# Side-chain edits in an antibody Fv against a MIP18 family-like protein

The starting design was an antibody Fv modelled against a MIP18 family-like domain-containing protein from unclassified Chloroflexota. All structures and outcomes here were predicted by computer, and none was measured.

Target: MAEDTTPIVSDAEKQEKVLNALQAVLDPEIGLSVIDLDLIREVVFANEEAEVKMVLTTPFCPYGPMLINQIQSVSEQAAEMPVKVTVLPDKWEAPPWLR

Starting design: VH: QITLKESGPTLVKPTQTLTLTCTFSGFSLATEYGSDSWIRQPPGKALEWLASIGYADEKHYNPSLKSRLTVTKDTSKNQVVLTMTNMDPVDTATYYCARHQLDPSVYWGQGTLVTVSS VL: DIQMTQSPSSLSTSVGDRVTITCRASQDIDSWFAWYQQKPGKAPKLLIYDASSLLSGVASRFSGSGSGTDFTFTISSLQPEDVATYFCQQAKTTHLTFGQGTKLEIK

This is the structural model for those sequences.
């Protein structure tokens, strides 16, 4: 069989692809990108799976589950692997570039 | 101190359109990130979420009522407005507006009772 | 729609007693779940979110537990000011739904 000549994509390159794709995902309550709101806290890779760690802007957002599913779907498409989304218990604070 | 006040008619006839206004004090809709919601409660019954509008004018509606609802924002008046068409006696409820600040504080208005009867 | 069924519909007990209210979801909602207190003529007040997290400023005698479909609200020692109707709420779907409420009274 011929070897695949496609370059190996590093974790840093996969992370960049995931974060770039997530710029199009908007917080449904605020209407700004999840990236601009600093909701995406970490993207890690292990065992051919990625984990996206995030926070929500409010604890009883009626769109929380829908946003999580959208983040998972967009991240899986960008990383080309299974993605787990973990919602962190941290309270969200508006980042300096928004204030 | 952030406060919200609902205003509009308290009596509406069946088939008429209800327009409710939420007026905010203590902060500016034009400059403060956050989202605003309308929730109703029929007498003796559970709360029902109706609609929300975000800072960047992103709107969301209760799917079962979406065809009857419109939410808009007028930042120059510091107001959010709900319009609900084709009112029916089953729509009799107390209508609340609520403000979700980004520091996860949530503020509610005192509510306004809207009665729909002929 | 996700239906929320509360039990009991009403409860009358004594100051100092432990109060337990339960809520069952018609399908798995993980921990997308909240408890509200509503006094007559007032807007609802959020007490507990994410099934077990106490909102800042809420008295420590209030607690919540559960995940999936079965959720429990507890007042460890009932106080006179706790007389109210308590509602559960799911936030798993965009169509938020609430329980029918439990009216709590002092004997």
């Amino acid at each position: 069989m011929a070897e695949d000549t496609t370059p190996i994509v590093s974790d840093a390159e996969k992370q960049e692809k995931v974060l770039n794709a997530l710029q199009a995902v908007l917080d449904p309550e605020i209407g700004l990108s999840v990236i601009d709101l600093d909701l995406i806290r970490e993207v890690v890779f292990a065992n051919e799976e990625a984990e996206v760690k995030m926070v929500l802007t409010t604890p009883f957002c009626p769109y929380g589950p829908m946003l999580i599913n959208q983040i998972q779907s967009v991240s899986e498409q960008a990383a080309e692997m299974p993605v787990k989304v973990t919602v962190l218990p941290d309270k969200w604070e508006a980042p300096p570039w928004l204030r | 101190q952030i406060t919200l006040k609902e205003s509009g008619p308290t009596l509406v006839k069946p088939t008429q359109t209800l327009t409710l206004t939420c007026t905010f004090s203590g902060f500016s809709l034009a400059t403060e990130y956050g989202s605003d919601s309308w929730i109703r409660q029929p007498p003796g019954k559970a709360l029902e979420w109706l609609a929300s509008i975000g800072y960047a004018d992103e709107k969301h509606y209760n799917p079962s009522l979406k065809s009857r609802l419109t939410v808009t924002k007028d930042t120059s008046k510091n107001q959010v407005v709900l319009t609900m068409t084709n009112m029916d006696p089953v729509d009799t409820a107390t209508y609340y507006c609520a403000r979700h600040q980004l520091d996860p504080s949530v503020y509610w208005g005192q509510g306004t009772l809207v009665t729909v009867s002929s | 729609d996700i239906q929320m069924t509360q039990s009991p519909s009403s409860l009358s007990t004594s100051v100092g007693d432990r109060v337990t209210i339960t809520c069952r979801a018609s399908q798995d909602i993980d921990s997308w779940f909240a408890w509200y207190q509503q006094k007559p003529g007032k807007a609802p007040k959020l007490l507990i979110y994410d099934a077990s997290s106490l909102l800042s400023g809420v008295a420590s005698r209030f607690s919540g537990s559960g995940s999936g479909t079965d959720f429990t609200f507890t007042i460890s020692s009932l106080q006179p000011e706790d007389v109210a109707t308590y509602f559960c709420q799911q936030a798993k779907t965009t169509h938020l739904t609430f329980g029918q409420g439990t009216k709590l009274e002092i004997k």

Numbering runs sequentially along each chain, not by an antibody scheme. Binder residues are marked VH or VL, and unmarked residues belong to the target.

The Fv sat mainly across two target loops. CDR-H1 and CDR-H2 met the stretch from Pro28 to Leu32, while CDR-H3 and the VL framework surrounded Pro59 and Phe60. CDR-L1 and CDR-L3 covered Pro62, Tyr63 and the helix that follows. Each step was made from, and compared with, the best design so far, called the working design.

Step 1. VH S35G removed a small CDR-H1 side chain that rested against target Glu29. With this edit, the complex was predicted to be less stable. The variant could not be placed reliably, but lost packing or a more flexible backbone may have been responsible.

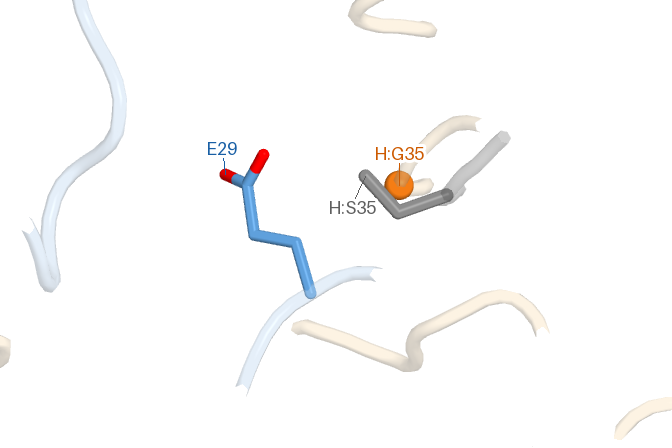
VH S35G overlaid on the earlier pose, with the old side chain gray, the new residue orange and target Glu29 blue. In every panel, a dashed line is a polar contact in that particular model; the text follows the consensus of the predictions, so the two can differ.

Step 2. VH A56S added a hydroxyl to a CDR-H2 residue that touched target Gly31 and shared a backbone hydrogen bond with Ile30. In the model, this form performed worse than the working design. No dependable pose emerged; a polar group may have been awkward so near the target backbone.

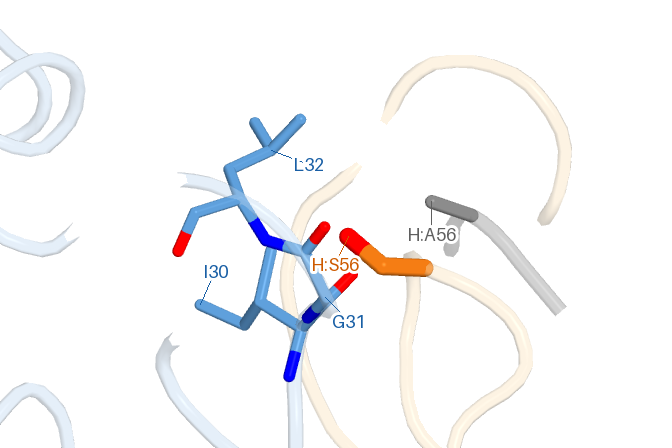
VH A56S overlaid on the earlier pose, beside target Ile30, Gly31 and Leu32.

Step 3. VH Y33E put an acid in place of a CDR-H1 ring that lay against target Leu32 and Leu98. The prediction was a regression from the working design. The new contacts were uncertain, though a charge would plausibly be a poor partner for two leucines.

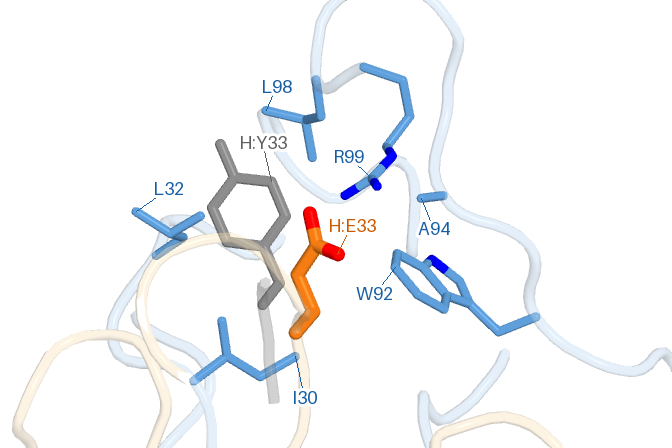
VH Y33E overlaid on the earlier pose, near target Ile30, Leu32 and Leu98.

Step 4. VH G54L gave a side chain to a CDR-H2 glycine that only grazed target Glu29 and Ile30. Computationally, this variant bound more favorably, and it became the working design. The leucine packed against Pro28, Glu29 and Tyr63, and VH Leu102 also reached Glu29. The added nonpolar contact apparently outweighed the loss of VH Ser35's packing on Glu29 and VH Ala56's hydrogen bond and packing.

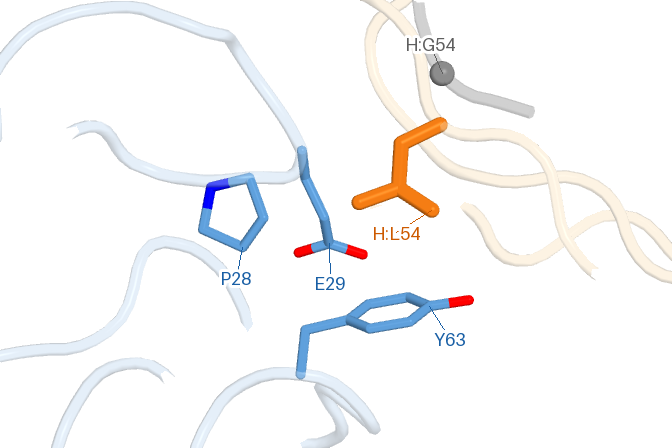
VH G54L with target Pro28, Glu29 and Tyr63, the old binder overlaid on the new pose.

Step 5. VH S35M + VH A56T enlarged a serine that now touched target Tyr63 and an alanine that only brushed Ile30 and Gly31. The variant was predicted to bind far less tightly than the working design. Crowding was a possible cause, but there was no trustworthy pose, and neither edit could be singled out.

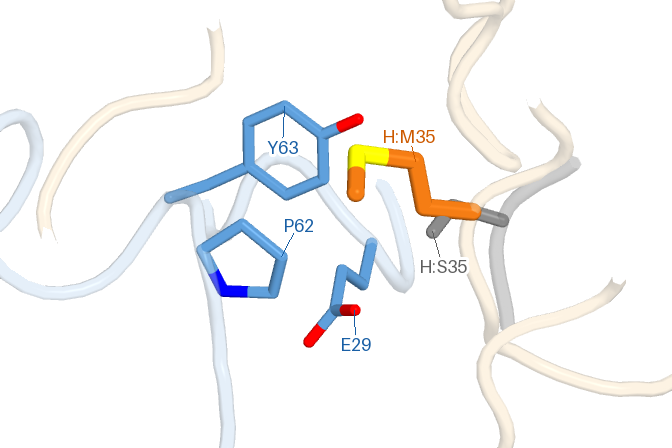
VH S35M overlaid on the earlier pose, with target Glu29, Pro62 and Tyr63.

Step 6. VH G34Y + VH L102A changed a CDR-H1 glycine in faint contact with target Glu29 and a CDR-H3 leucine that packed against Glu29 and Thr58, its backbone hydrogen-bonded to Thr58. Versus the working design, modelled binding was far worse. The pose was unresolved; the tyrosine may have lacked room, the alanine may have left a gap, or both.

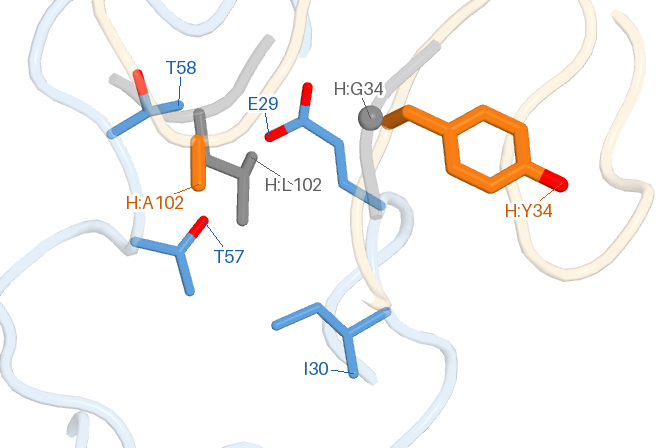
VH G34Y + VH L102A overlaid on the earlier pose, near target Glu29, Ile30 and Thr58.

Step 7. VL Y49G removed a framework ring that covered target Pro59 and Phe60. The resulting complex was expected to be less stable. Glycine scarcely reached Phe60, and several VH contacts around Glu29 and Thr58 rearranged. Uncovering two nonpolar target rings probably contributed.

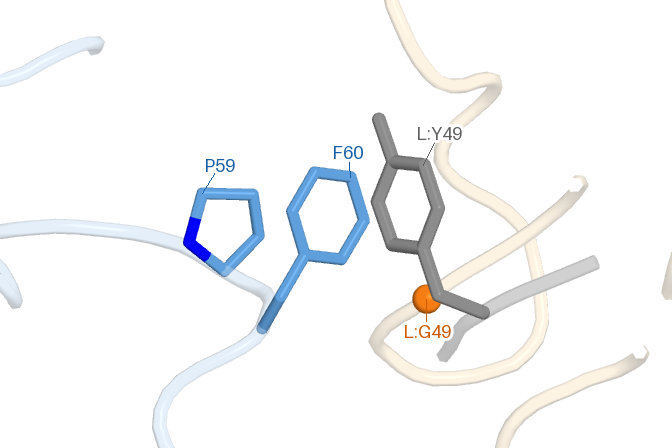
VL Y49G beside target Pro59 and Phe60.

Step 8. VH Y33N substituted a short amide for the tyrosine, which now leaned on target Ile30 and Leu98. This form was predicted to perform far worse than the working design. Its placement was uncertain, but asparagine presumably offered too little nonpolar surface for that patch.

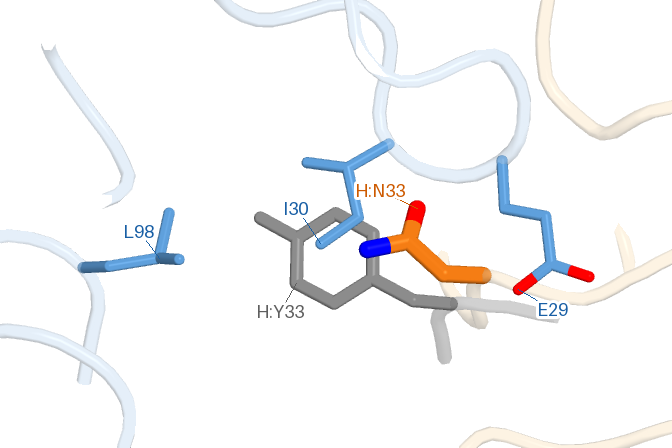
VH Y33N with target Glu29, Ile30 and Leu98.

Step 9. VH L54D exchanged the leucine lying against target Pro28, Glu29 and Tyr63 for a similarly shaped acid. The computed result was a large regression, with no reliable pose. A carboxylate there would likely be costly to bury and might be repelled by Glu29.

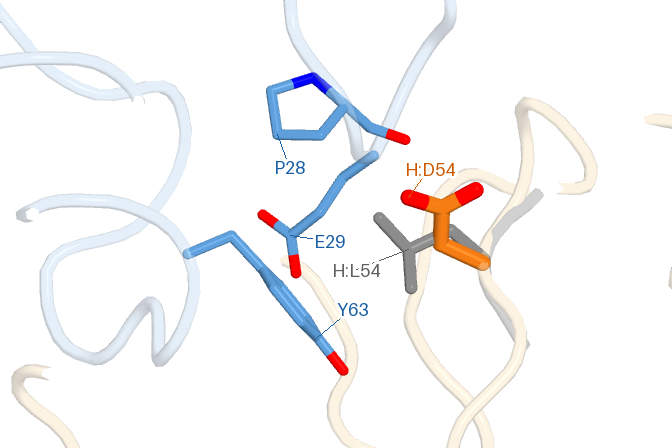
VH L54D overlaid on the earlier pose, among target Pro28, Glu29 and Tyr63.

Step 10. VH Y33I replaced the ring on target Ile30 and Leu98 with a branched aliphatic side chain. Computationally, it bound unfavorably compared with the working design. No contacts could be assigned with confidence. Since glutamate, asparagine and isoleucine all fell short, the position seemed to need tyrosine's reach or flat face, beyond hydrophobicity alone.

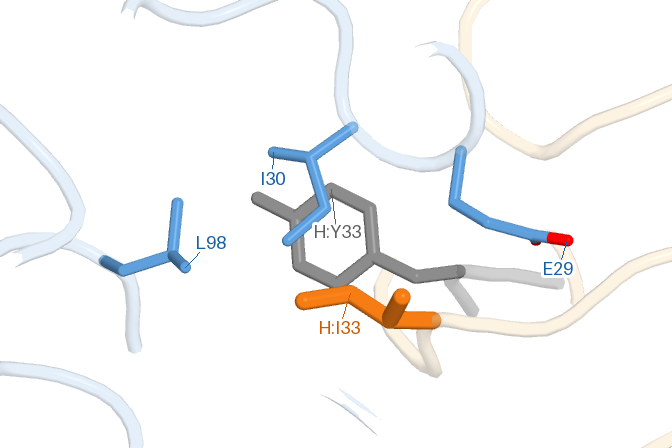
VH Y33I with target Glu29, Ile30 and Leu98.

Step 11. VH Y55A trimmed a CDR-H2 tyrosine that only skimmed target Glu29 and Ile30. The variant was predicted to bind more tightly and was carried forward. Alanine packed against both residues and made a backbone-to-backbone hydrogen bond with Pro28. The backbones of VH Gly34 and VH Ser35 also bonded to Glu29, although some packing on Glu29 and Tyr63 was lost. Removing the bulky ring may have let the loops settle closer together.

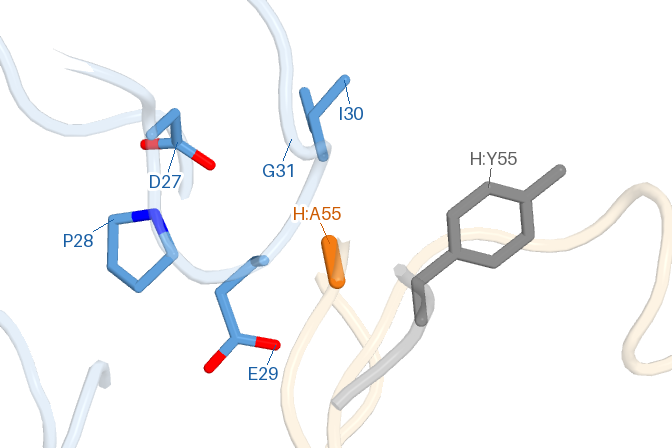
VH Y55A along the target stretch from Asp27 to Gly31.

Step 12. VL A34Y enlarged a CDR-L1 alanine that touched target Phe60. Versus the working design, predicted binding was worse. The tyrosine hydrogen-bonded to the Phe60 backbone, but VH Ser35, VH Leu102 and VH Pro104 lost their packing on Tyr63, Glu29 and Pro59, respectively. The new bond apparently did not repay that disturbance.

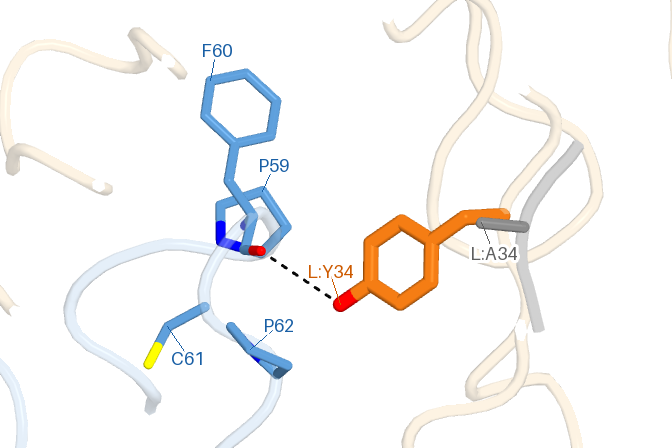
VL A34Y beside target Pro59, Phe60, Cys61 and Pro62.

Step 13. VL A91Y + VL K92M changed neighbors in CDR-L3, an alanine resting on target Pro62 and a lysine that hardly met Pro65. With both edits, the complex was predicted to be more stable, and both joined the working design. Tyrosine spanned Phe60 and Pro62, methionine lay against Pro65, and VH Ser35 and VH His100 gained packing on Glu29. Fuller nonpolar coverage was the likely benefit, though the credit belonged to the pair.

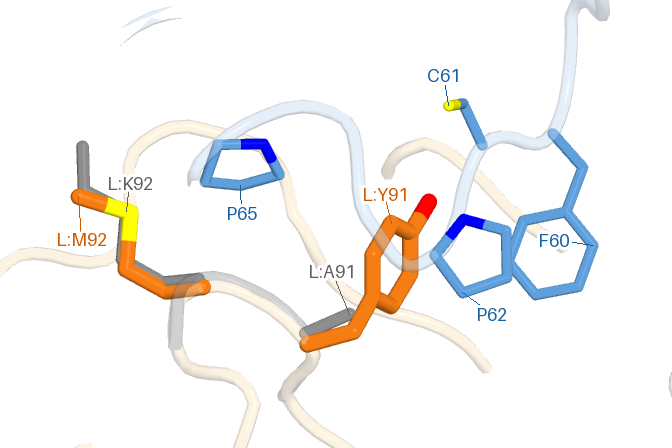
VL A91Y + VL K92M with target Phe60, Pro62 and Pro65.

Step 14. VH L102H + VH V106D altered two CDR-H3 residues, a leucine against target Glu29, Ile30 and Thr58 and a valine against Phe60. In the model, this form performed far worse than the working design. Histidine kept the backbone hydrogen bond to Thr58 but lost the packing, and aspartate found no lasting contact. Polar groups probably suited this surface poorly, though the two effects could not be separated.

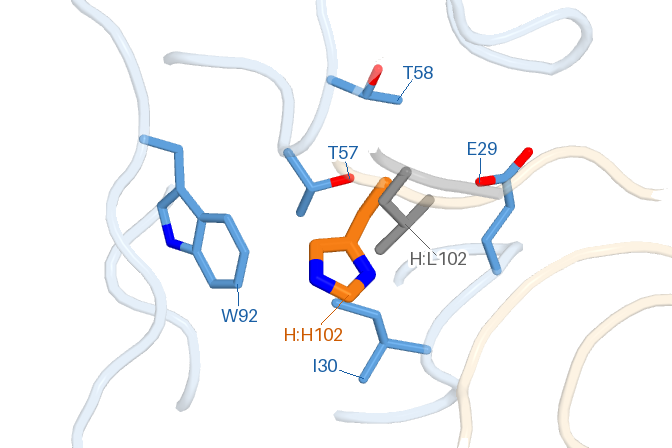
VH L102H near target Glu29, Ile30 and Thr58.

Step 15. VL Y91P put proline in place of the tyrosine spanning target Phe60 and Pro62. The prediction was a large regression from the working design. Proline reached only Pro62, and VH Ser35 and VH His100 lost their packing on Glu29. Shorter reach and a constrained backbone may both have mattered.

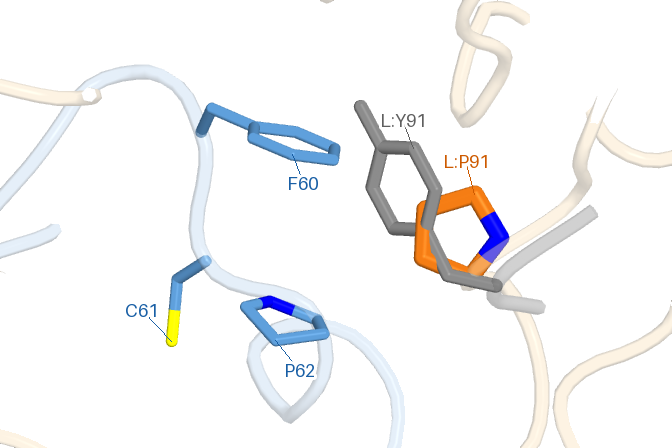
VL Y91P with target Phe60, Cys61 and Pro62.

Step 16. VH L54V shortened the leucine that now sat against target Pro28 and Tyr63. Computationally, the variant bound far less favorably than the working design. Valine touched the same residues, so the contacts did not explain the drop. Taken with glycine and aspartate, it suggested that leucine's length and shape mattered along with its hydrophobicity.

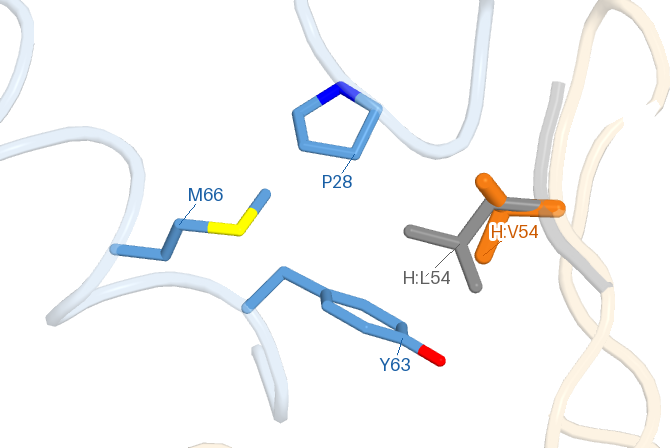
VH L54V near target Pro28, Tyr63 and Met66.

Step 17. VL Y91M swapped the ring on target Phe60 and Pro62 for a flexible nonpolar chain. The variant was predicted to bind less tightly than the working design. Methionine retained both partners, while VH Ser35 lost its packing on Glu29. The penalty was smaller than proline's, perhaps because reaching Phe60 helped and a rigid aromatic face fitted it best.

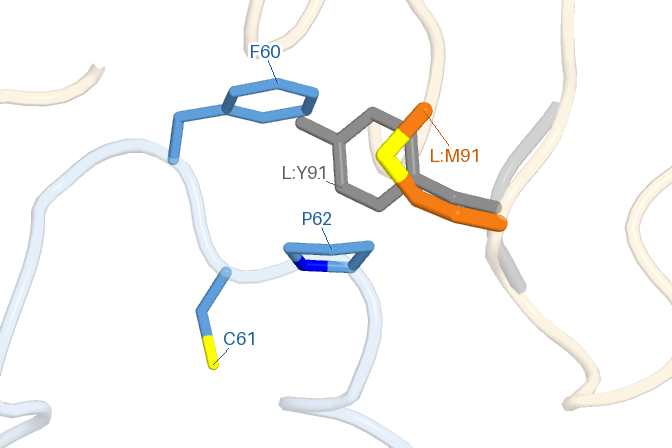
VL Y91M with target Phe60, Cys61 and Pro62.

The best design overall was the one from step 13, carrying VH G54L + VH Y55A + VL A91Y + VL K92M. It was predicted to bind far better than the start, and its interface was modelled with confidence.

Final design: VH: QITLKESGPTLVKPTQTLTLTCTFSGFSLATEYGSDSWIRQPPGKALEWLASILAADEKHYNPSLKSRLTVTKDTSKNQVVLTMTNMDPVDTATYYCARHQLDPSVYWGQGTLVTVSS VL: DIQMTQSPSSLSTSVGDRVTITCRASQDIDSWFAWYQQKPGKAPKLLIYDASSLLSGVASRFSGSGSGTDFTFTISSLQPEDVATYFCQQYMTTHLTFGQGTKLEIK

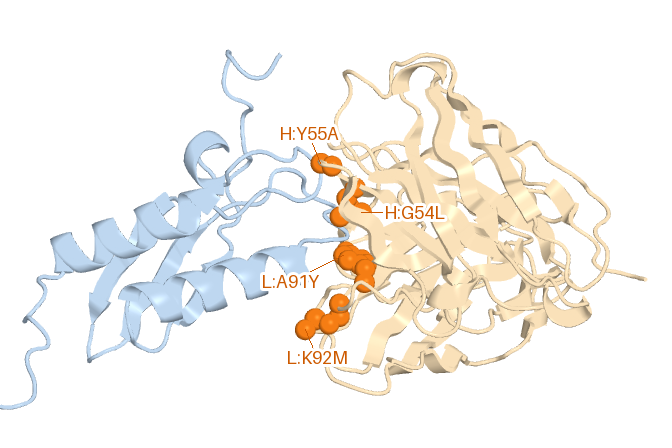
The final complex, with the target pale blue, the binder pale orange and side chains that differ from the start as orange spheres.

At the target's Pro28 to Ile30 loop, the predictions favored close backbone contact flanked by nonpolar packing. VH Leu54 bridged Pro28 and Tyr63, the small VH Ala55 bonded to the Pro28 backbone, and the aromatic VH Tyr33 covered Ile30 and Leu98. Glu29 was held by hydrogen bonds with VH Gly34, VH Ser35 and VH His100, with VH Leu102 packed alongside.

From target Pro59 to Pro65, they favored aromatic and aliphatic cover. VL Tyr49, VL Tyr91, VH Pro104 and VH Val106 surrounded Phe60, while VL Trp32 and VL Met92 met Pro65. The predictions argued against putting acids or short polar residues at the nonpolar contacts, shortening VH Leu54, removing the rings at VH 33, VL 49 or VL 91, and placing bulky rings at VH 55 or VL 34, where alanine fared better than tyrosine.